The target is a GYD domain-containing protein from Syntrophorhabdus aromaticivorans.

Target sequence: MPIYIMISTLTDEGRKTLKKHPDRIEEVNREIENMGAKVLAQYAVLGQYDFINILDAPNNEAIAKISIELGSRGTIQIVTLPAIPVDEFIEKWGT

Starting nanobody, numbered sequentially along the chain: DVQLVESGGGLVQAGGSLGLSCAASGTTFIAVYMGWYRQAPGKQREMVATSLKNGMTTYADSAKGRFTISRDNAKNTVYLQMNSLKPEDTAVYYCNYIYQTKPLRFEDYWGQGTQVTVSS

Here is the predicted structure of the unmutated complex.
């Protein structure tokens, strides 16, 4: 199943929202699930990014829809990386 | 060989309660993701509730406040307590487990489903 690494950064509005309503993380997860992806793991990270989510999604189109829908709210900016496990990457290269 | 078996379905009157369970066998891994989904006749399968290994839970709007997901990692079992049931909750309920077997490598398993019927 295709795996995606979704990396997000809170905007100033996003930080205010999360501080007041930390349950927004669960609500966003529900919205992601309703758009056809599964949230498999989540990390709050320190540094230039704020969250990393590991997603199972059917294809790039589904991820693009999720990214536009979530990003259009002005609370986060999103970078999403399609991911290939290294052993699968090596295996495909050798064919 | 991972197998998932749902139980606890049945017929119940509106306003009643049911407890569903789903037990996994054939692995020693602890699932990173356990979920309950449902499919009513003529509708697409929809998420009801999910539980991550770290304790994070997610509920569909239709389930929030009425349903509670819980998990027992030692038994490789997920539960769904359904209260204040409505006829609209009538569906086949499926459990879904995802295991991480290697970094960024995940395996997806589904149960066969259990029928829940809520009469008015």
């Amino acid at each position: 199943m295709p795996i995606y690494i979704m990396i997000s950064t809170l905007t100033d509005e996003g930080r205010k929202t999360l501080k007041k309503h930390p349950d927004r993380i669960e609500e966003v997860n529900r919205e992601i699930e309703n758009m056809g992806a599964k949230v498999l793991a989540q990390y709050a990270v320190l540094g230039q990014y704020d969250f990393i989510n590991i997603l199972d999604a059917p294809n790039n189109e589904a991820i693009a829809k999720i990214s536009i829908e979530l990003g259009s709210r002005g609370t986060i900016q999103i970078v999403t990386l399609p991911a290939i496990p290294v052993d699968e990457f090596i295996e495909k290269w050798g064919t | 060989d991972v197998q998932l078996v749902e139980s606890g379905g049945g017929l119940v009157q509106a306003g009643g309660s049911l407890g569903l369970s789903c037990a996994a066998s054939g692995t020693t891994f602890i699932a990173v993701y356990m979920g309950w989904y449902r499919q009513a006749p003529g509708k697409q399968r929809e998420m009801v509730a999910t539980s991550l290994k770290n304790g994070m839970t997610t509920y569909a709007d239709s389930a929030k406040g009425r349903f509670t997901i819980s998990r027992d990692n030692a038994k490789n079992t997920v539960y769904l307590q359904m209260n204040s049931l409505k006829p609209e909750d009538t569906a086949v309920y499926y459990c879904n487990y995802i295991y991480q077997t290697k970094p960024l490598r995940f395996e997806d398993y589904w149960g066969q489903g259990t029928q829940v019927t809520v009469s008015s």

All structures and binding outcomes here are computed predictions, with no measured affinities behind them.

## Trial 1: CDR3 charges

Q: What does Arg105Gly/Glu107Trp/Asp108Gly do to the nanobody?

A: It is predicted to impair binding severely. In the parent, the best design so far, Arg105 forms salt bridges with the target's Asp87 and Glu88, Asp108 pairs with target Lys38, and Glu107 has no steady contact. The variant has no reliable pose. Lost charge pairs and a floppier loop are plausible causes, though the mutations cannot be separated. The parent stays.

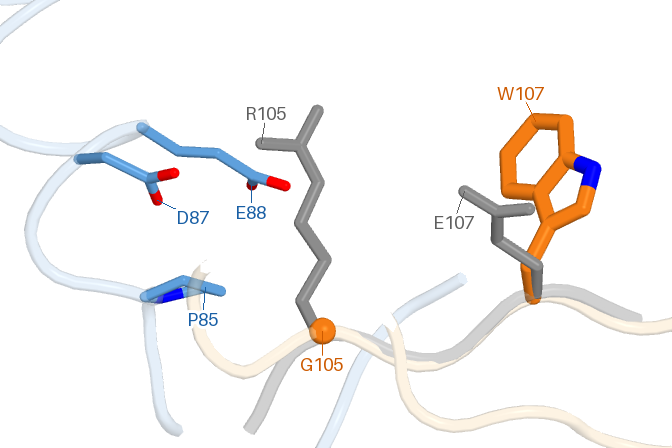
Arg105Gly and Glu107Trp are overlaid on the parent's pose near target Pro85, Asp87 and Glu88, with old side chains gray, new ones orange and target residues blue. Throughout, dashed lines are the polar contacts of just the one model drawn; the discussion ignores those that don't recur across predictions.

## Trial 2: An aromatic at 52

Q: How does Leu52Phe fare in CDR2?

A: The model makes it far less likely to bind. Leu52 rests against the target's Leu40, while the variant cannot be placed with confidence. Phenylalanine is also hydrophobic, so its larger, rigid ring may simply not fit. Leucine stays.

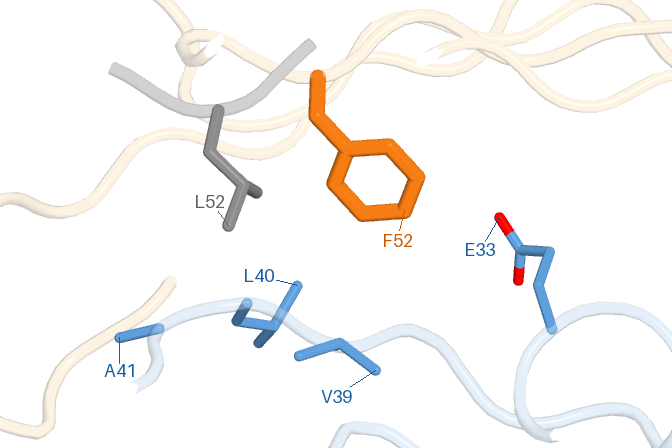
Leu52Phe is shown with target Glu33, Val39, Leu40 and Ala41.

## Trial 3: Across CDR2 and CDR3

Q: What happens with Met56Asn/Leu104Phe/Asp108Gln?

A: The combination is predicted to be deleterious and is dropped. The parent's Met56 lies against target Ile25 and Glu26, its Leu104 against target Ile54, and its Asp108 pairs with target Lys38. No dependable pose emerges for the variant. Asparagine offers less hydrophobic surface and glutamine lacks the charge, but no single mutation can be blamed.

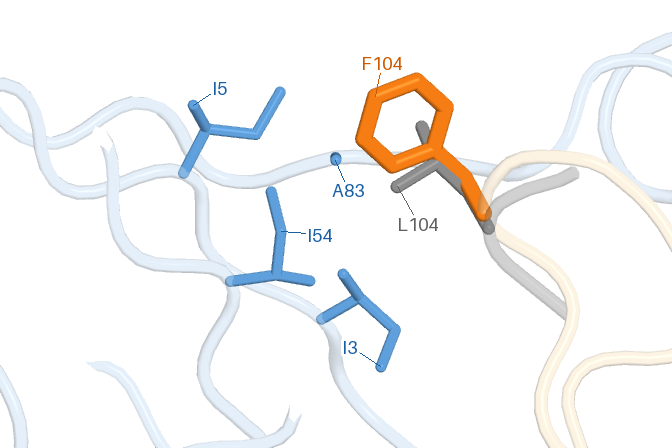
Leu104Phe appears beside target Ile3, Ile5, Ile54 and Ala83.

## Trial 4: The CDR1 tyrosine

Q: What is the effect of Tyr33Asn?

A: Predicted binding falls sharply. The nanobody's Tyr33 hydrogen-bonds to the target's Glu33 and nestles against that residue, Lys38 and Leu40. With asparagine, the model finds no convincing pose. This side chain can still hydrogen-bond, but probably lacks the reach and broad face of tyrosine, which is retained.

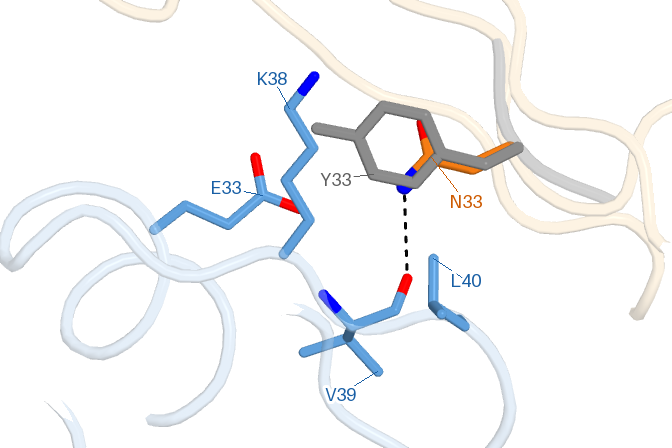
Tyr33Asn is drawn with target Glu33, Lys38, Val39 and Leu40.

## Trial 5: A charge at 52

Q: And Leu52Lys?

A: Lysine is predicted to impair binding. Leucine's contact with target Leu40 gives way to an uncertain pose, perhaps because a charge is costly to bury against a hydrophobic neighbor. Together with the phenylalanine result, this suggests a site for a medium-sized aliphatic side chain. The parent is kept.

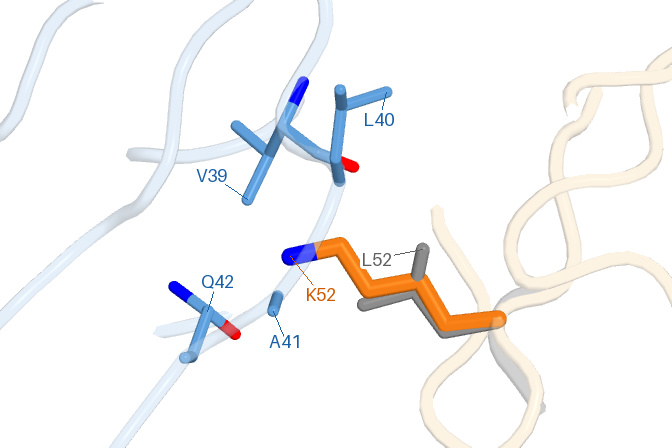
Leu52Lys is laid onto the parent's pose near target Val39, Leu40, Ala41 and Gln42.

## Trial 6: Histidine at 59

Q: Does Tyr59His in CDR2 change anything?

A: It is predicted to be neutral and is not adopted. Tyr59 has a backbone hydrogen bond with target Glu26, and His59 has one with target Arg30 instead. Elsewhere, the nanobody's Met47 loses contact with Arg30, and its Thr58 with target Asn29. Bonding through the backbone may explain why the side chain can change at little cost.

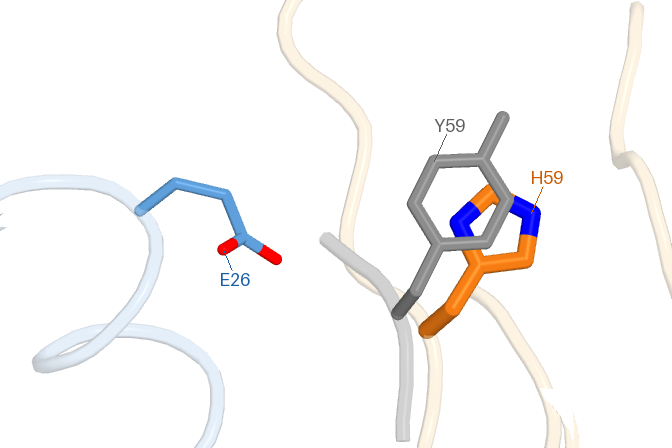
Tyr59His is shown next to target Glu26.

## Trial 7: Positions 56, 57 and 103

Q: How does Met56Ser/Thr57Leu/Pro103Ser compare with the parent?

A: It is less likely to bind, by the model, and is set aside. In the parent, Met56 contacts target Ile25 and Glu26, Thr57 only grazes Glu26, and Pro103 brushes target Pro85. The variant's placement is unclear. Both trials that shorten Met56 have lost ground, hinting that its length matters, but neither isolates it, and removing proline could also loosen CDR3.

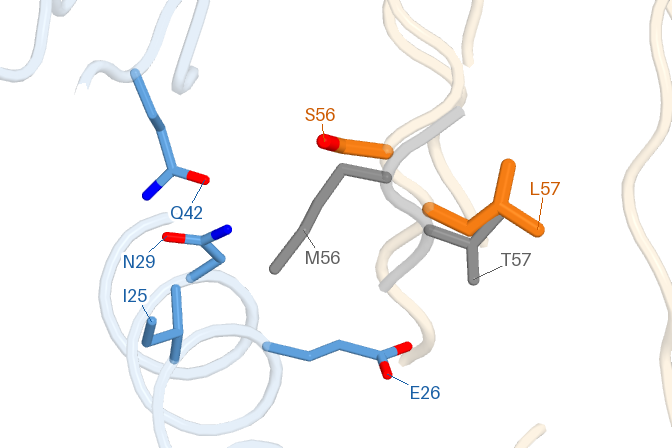
Met56Ser and Thr57Leu appear with target Ile25, Glu26, Asn29 and Gln42.

## Trial 8: A hydroxyl at 106

Q: What comes of Phe106Tyr in CDR3?

A: Predicted binding is about the same. Either ring sits against the target's Ile3, Leu40 and Ile54, so this hydrophobic patch seems to tolerate the hydroxyl without rewarding it. The nanobody's Leu52 gains contact with target Val39, while its Met47 and Leu104 lose target Arg30 and Ile54, respectively. Phenylalanine remains.

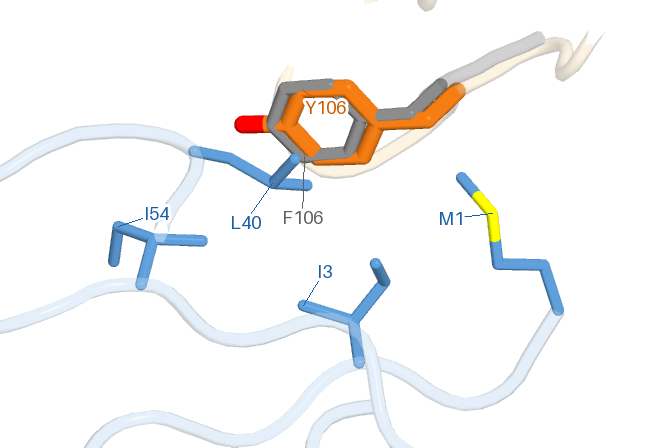
Phe106Tyr is drawn among target Met1, Ile3, Leu40 and Ile54.

## Trial 9: The base of CDR3

Q: What does the model make of Asn96Ser?

A: The mutation is predicted to be deleterious. Asn96 hydrogen-bonds to target Lys38, and the serine variant settles into no trustworthy pose. Serine is polar too, but may be too short to reach the lysine. Asparagine is kept.

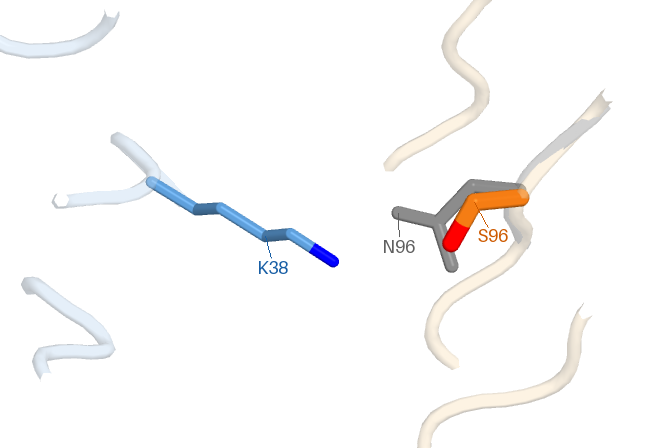
Asn96Ser is shown with target Lys38.

## Trial 10: Position 104

Q: What does Leu104Phe do by itself?

A: The predicted effect is neutral, so the parent stands. Phenylalanine keeps leucine's contact with target Ile54 and also reaches target Ile5, while the nanobody's Met56 loses touch with target Glu26. There appears to be room for a ring, which points to Met56Asn, Asp108Gln or the combination as the problem in trial 3.

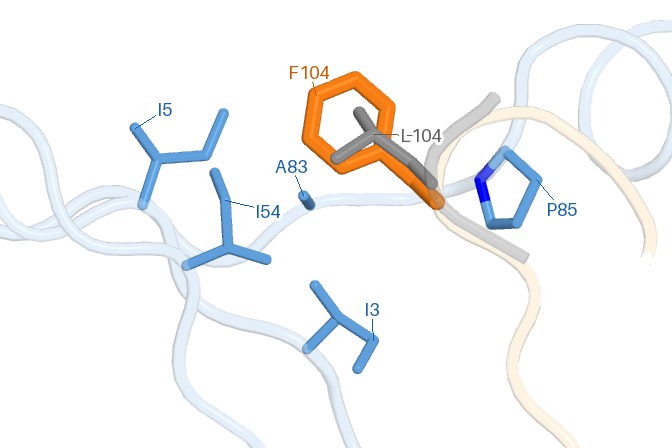
Leu104Phe appears with target Ile3, Ile5, Ile54, Ala83 and Pro85.

## Trial 11: Two hydroxyls and a branch

Q: How do the similar side chains of Tyr33Phe/Tyr59Phe/Leu104Ile perform?

A: Together they are predicted to impair binding greatly, and none is kept. With no reliable pose, the fate of the parent's contacts is unknown: Tyr33 with target Glu33, Lys38 and Leu40, Tyr59 with target Glu26, and Leu104 with target Ile54. Positions 59 and 104 have each tolerated a substitution, so suspicion falls on the hydroxyl that lets Tyr33 bond to Glu33, though this trial does not isolate it.

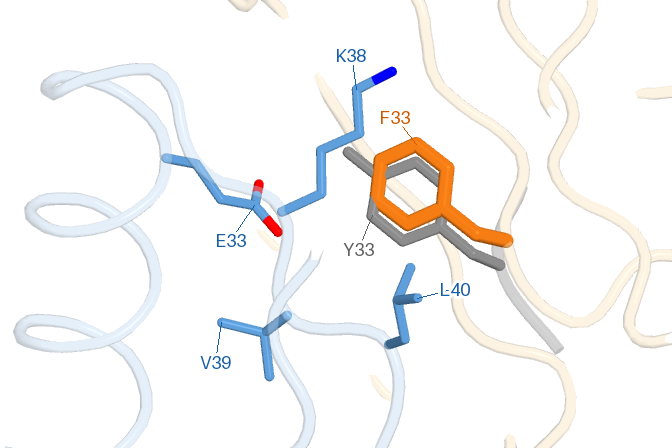
Tyr33Phe is drawn beside target Glu33, Lys38, Val39 and Leu40.

## Trial 12: Position 29

Q: What follows from Phe29Ser in CDR1?

A: It is predicted to improve binding and becomes the parent. Neither side chain has a steady contact with the target, although the nanobody's Arg105 now also leans against target Glu88. The contacts do not really explain the gain; a change in CDR1's shape is one possibility.

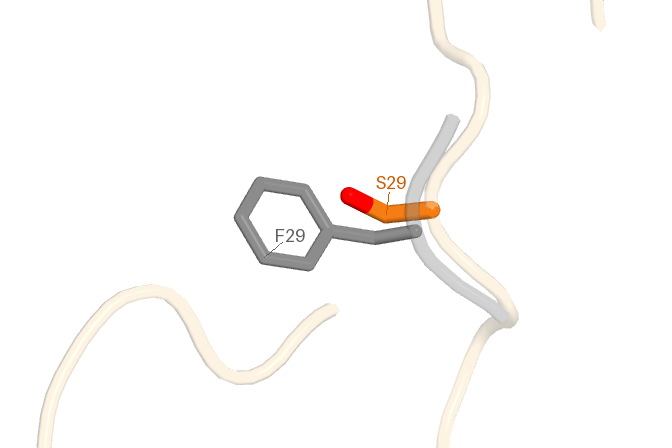
Phe29Ser is shown with no target residue close enough to draw.

## Trial 13: Arginine at 59

Q: How does Tyr59Arg fare on the new parent?

A: By the model, it is about as likely to bind, and the parent is unchanged. Arginine keeps tyrosine's backbone hydrogen bond with target Glu26 but forms no salt bridge with it. As with histidine, the side chain seems to matter little.

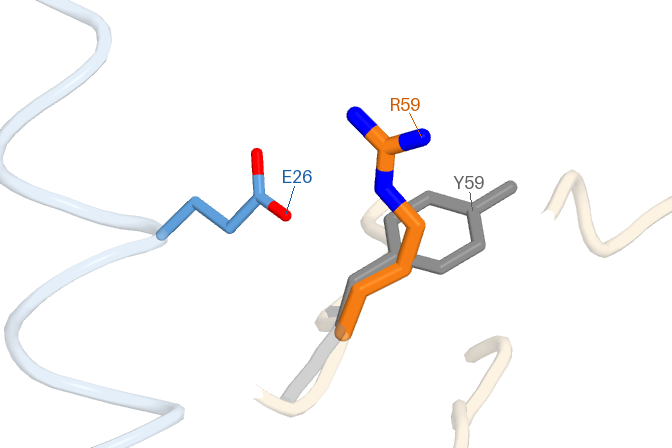
Tyr59Arg appears next to target Glu26.

## Trial 14: Isoleucine at 57

Q: What about Thr57Ile in CDR2?

A: This is predicted to be neutral and is not taken forward on its own. Threonine and isoleucine both just skim target Glu26, so the extra hydrophobic surface probably has little to press against.

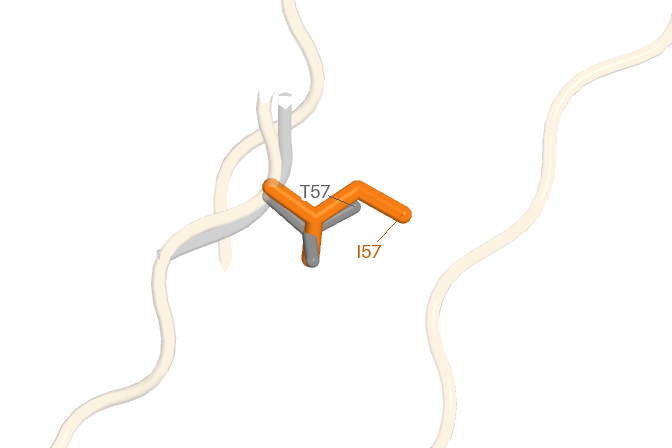
Thr57Ile is shown with no target residue within drawing range.

## Trial 15: All three CDRs

Q: Where does Val32Leu/Thr50Asn/Arg105Gln lead?

A: To a design far less likely to bind, by the model, so the parent stays. Its Val32 and Thr50 only lightly touch target Leu40 and Glu33, respectively, whereas Arg105 forms salt bridges with target Asp87 and Glu88. The variant's pose is unresolved. As in trial 1, a large drop accompanies the loss of this positive charge, but crowding at 32 or 50 could also contribute.

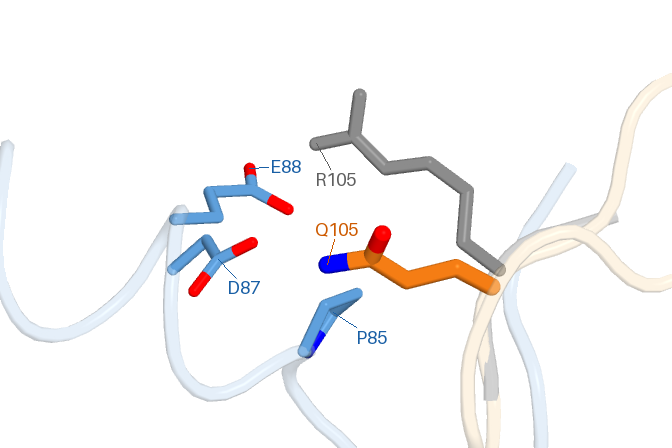
Arg105Gln is drawn with target Pro85, Asp87 and Glu88.

## Trial 16: Positions 57, 59 and 98

Q: What happens when Thr57Ile/Tyr59Arg/Ile98Val are combined?

A: The set is predicted to be beneficial and becomes the parent. Ile57 still only grazes target Glu26. Arg59 keeps the backbone hydrogen bond with Glu26, adds another with target Arg30, and now forms a salt bridge with Glu26. In CDR3, the smaller Val98 retains isoleucine's contact with target Leu40 but gives up target Met1.

Elsewhere, the nanobody's Tyr33 reaches target Val39, Leu52 reaches target Ala41, and Asn54 hydrogen-bonds to the backbone of target Gln42. Thr57Ile and Tyr59Arg were each neutral alone, so valine may let the surfaces settle closer, or the mutations may cooperate. Ile98Val is untested alone.

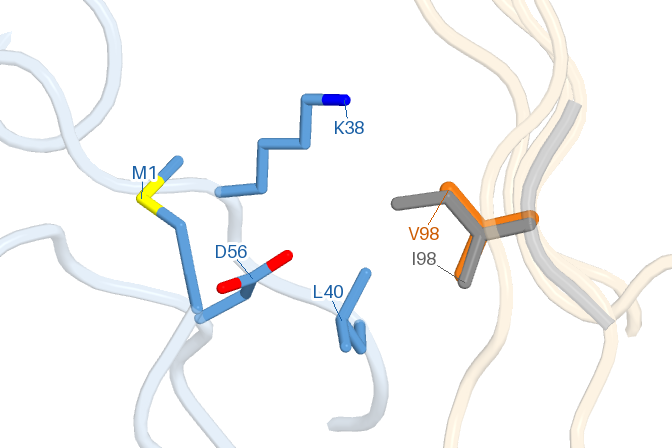
Ile98Val is shown with target Met1, Lys38, Leu40 and Asp56.

## Trial 17: Position 54

Q: What does Asn54Ser do in CDR2?

A: It is predicted to improve binding and is carried forward. Asparagine's hydrogen bond to the backbone of target Gln42 disappears, and serine makes no steady contact in its place. The contacts leave the gain unexplained, but that bond appears dispensable.

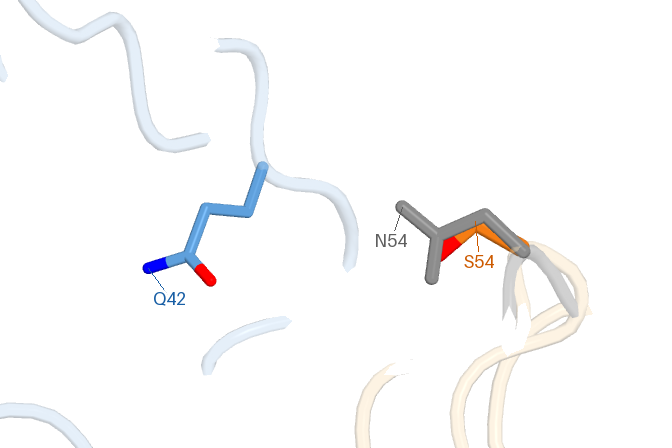
Asn54Ser appears beside target Gln42.

## The resulting design

The best design overall carries Phe29Ser/Asn54Ser/Thr57Ile/Tyr59Arg/Ile98Val. It is far more likely to bind than the start, by the model, and its predicted interface is confident.

Final sequence: DVQLVESGGGLVQAGGSLGLSCAASGTTSIAVYMGWYRQAPGKQREMVATSLKSGMITRADSAKGRFTISRDNAKNTVYLQMNSLKPEDTAVYYCNYVYQTKPLRFEDYWGQGTQVTVSS

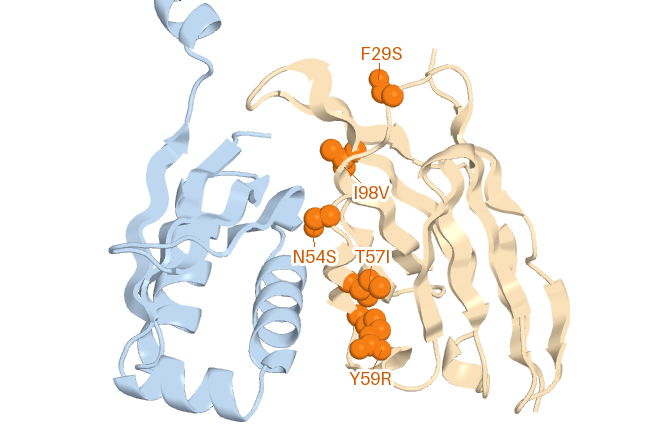
The whole final complex shows the target in pale blue, the nanobody in pale orange and the mutated side chains as orange spheres.

## What this target wants

The predictions favor hydrophobic cover for the target's Leu40, supplied by the nanobody's Tyr33, Leu52, Val98 and Phe106, with the last also meeting target Ile3 and Ile54. Position 52 prefers leucine to a ring or a charge, while 106 accepts tyrosine and 104 accepts phenylalanine.

Around this patch, they favor matched polar partners. The nanobody's Tyr33 and Tyr37 hydrogen-bond to target Glu33, and its Asn96 and Asp108 engage target Lys38. Positive side chains at 102 and 105 face the target's acidic Asp87 and Glu88. Along the target's helix, the nanobody's Met56 covers Ile25, Arg59 pairs with Glu26, and Asp61 pairs with Arg30. The predictions also favor serine at nanobody positions 29 and 54, where it has no steady target contact.

The clearest changes to avoid are Tyr33Asn, Asn96Ser, Leu52Phe and Leu52Lys, each predicted to be deleterious alone. Removing the Tyr33 hydroxyl, shortening Met56 or neutralizing Arg105 or Asp108 also looks risky, although that evidence comes only from combined mutations.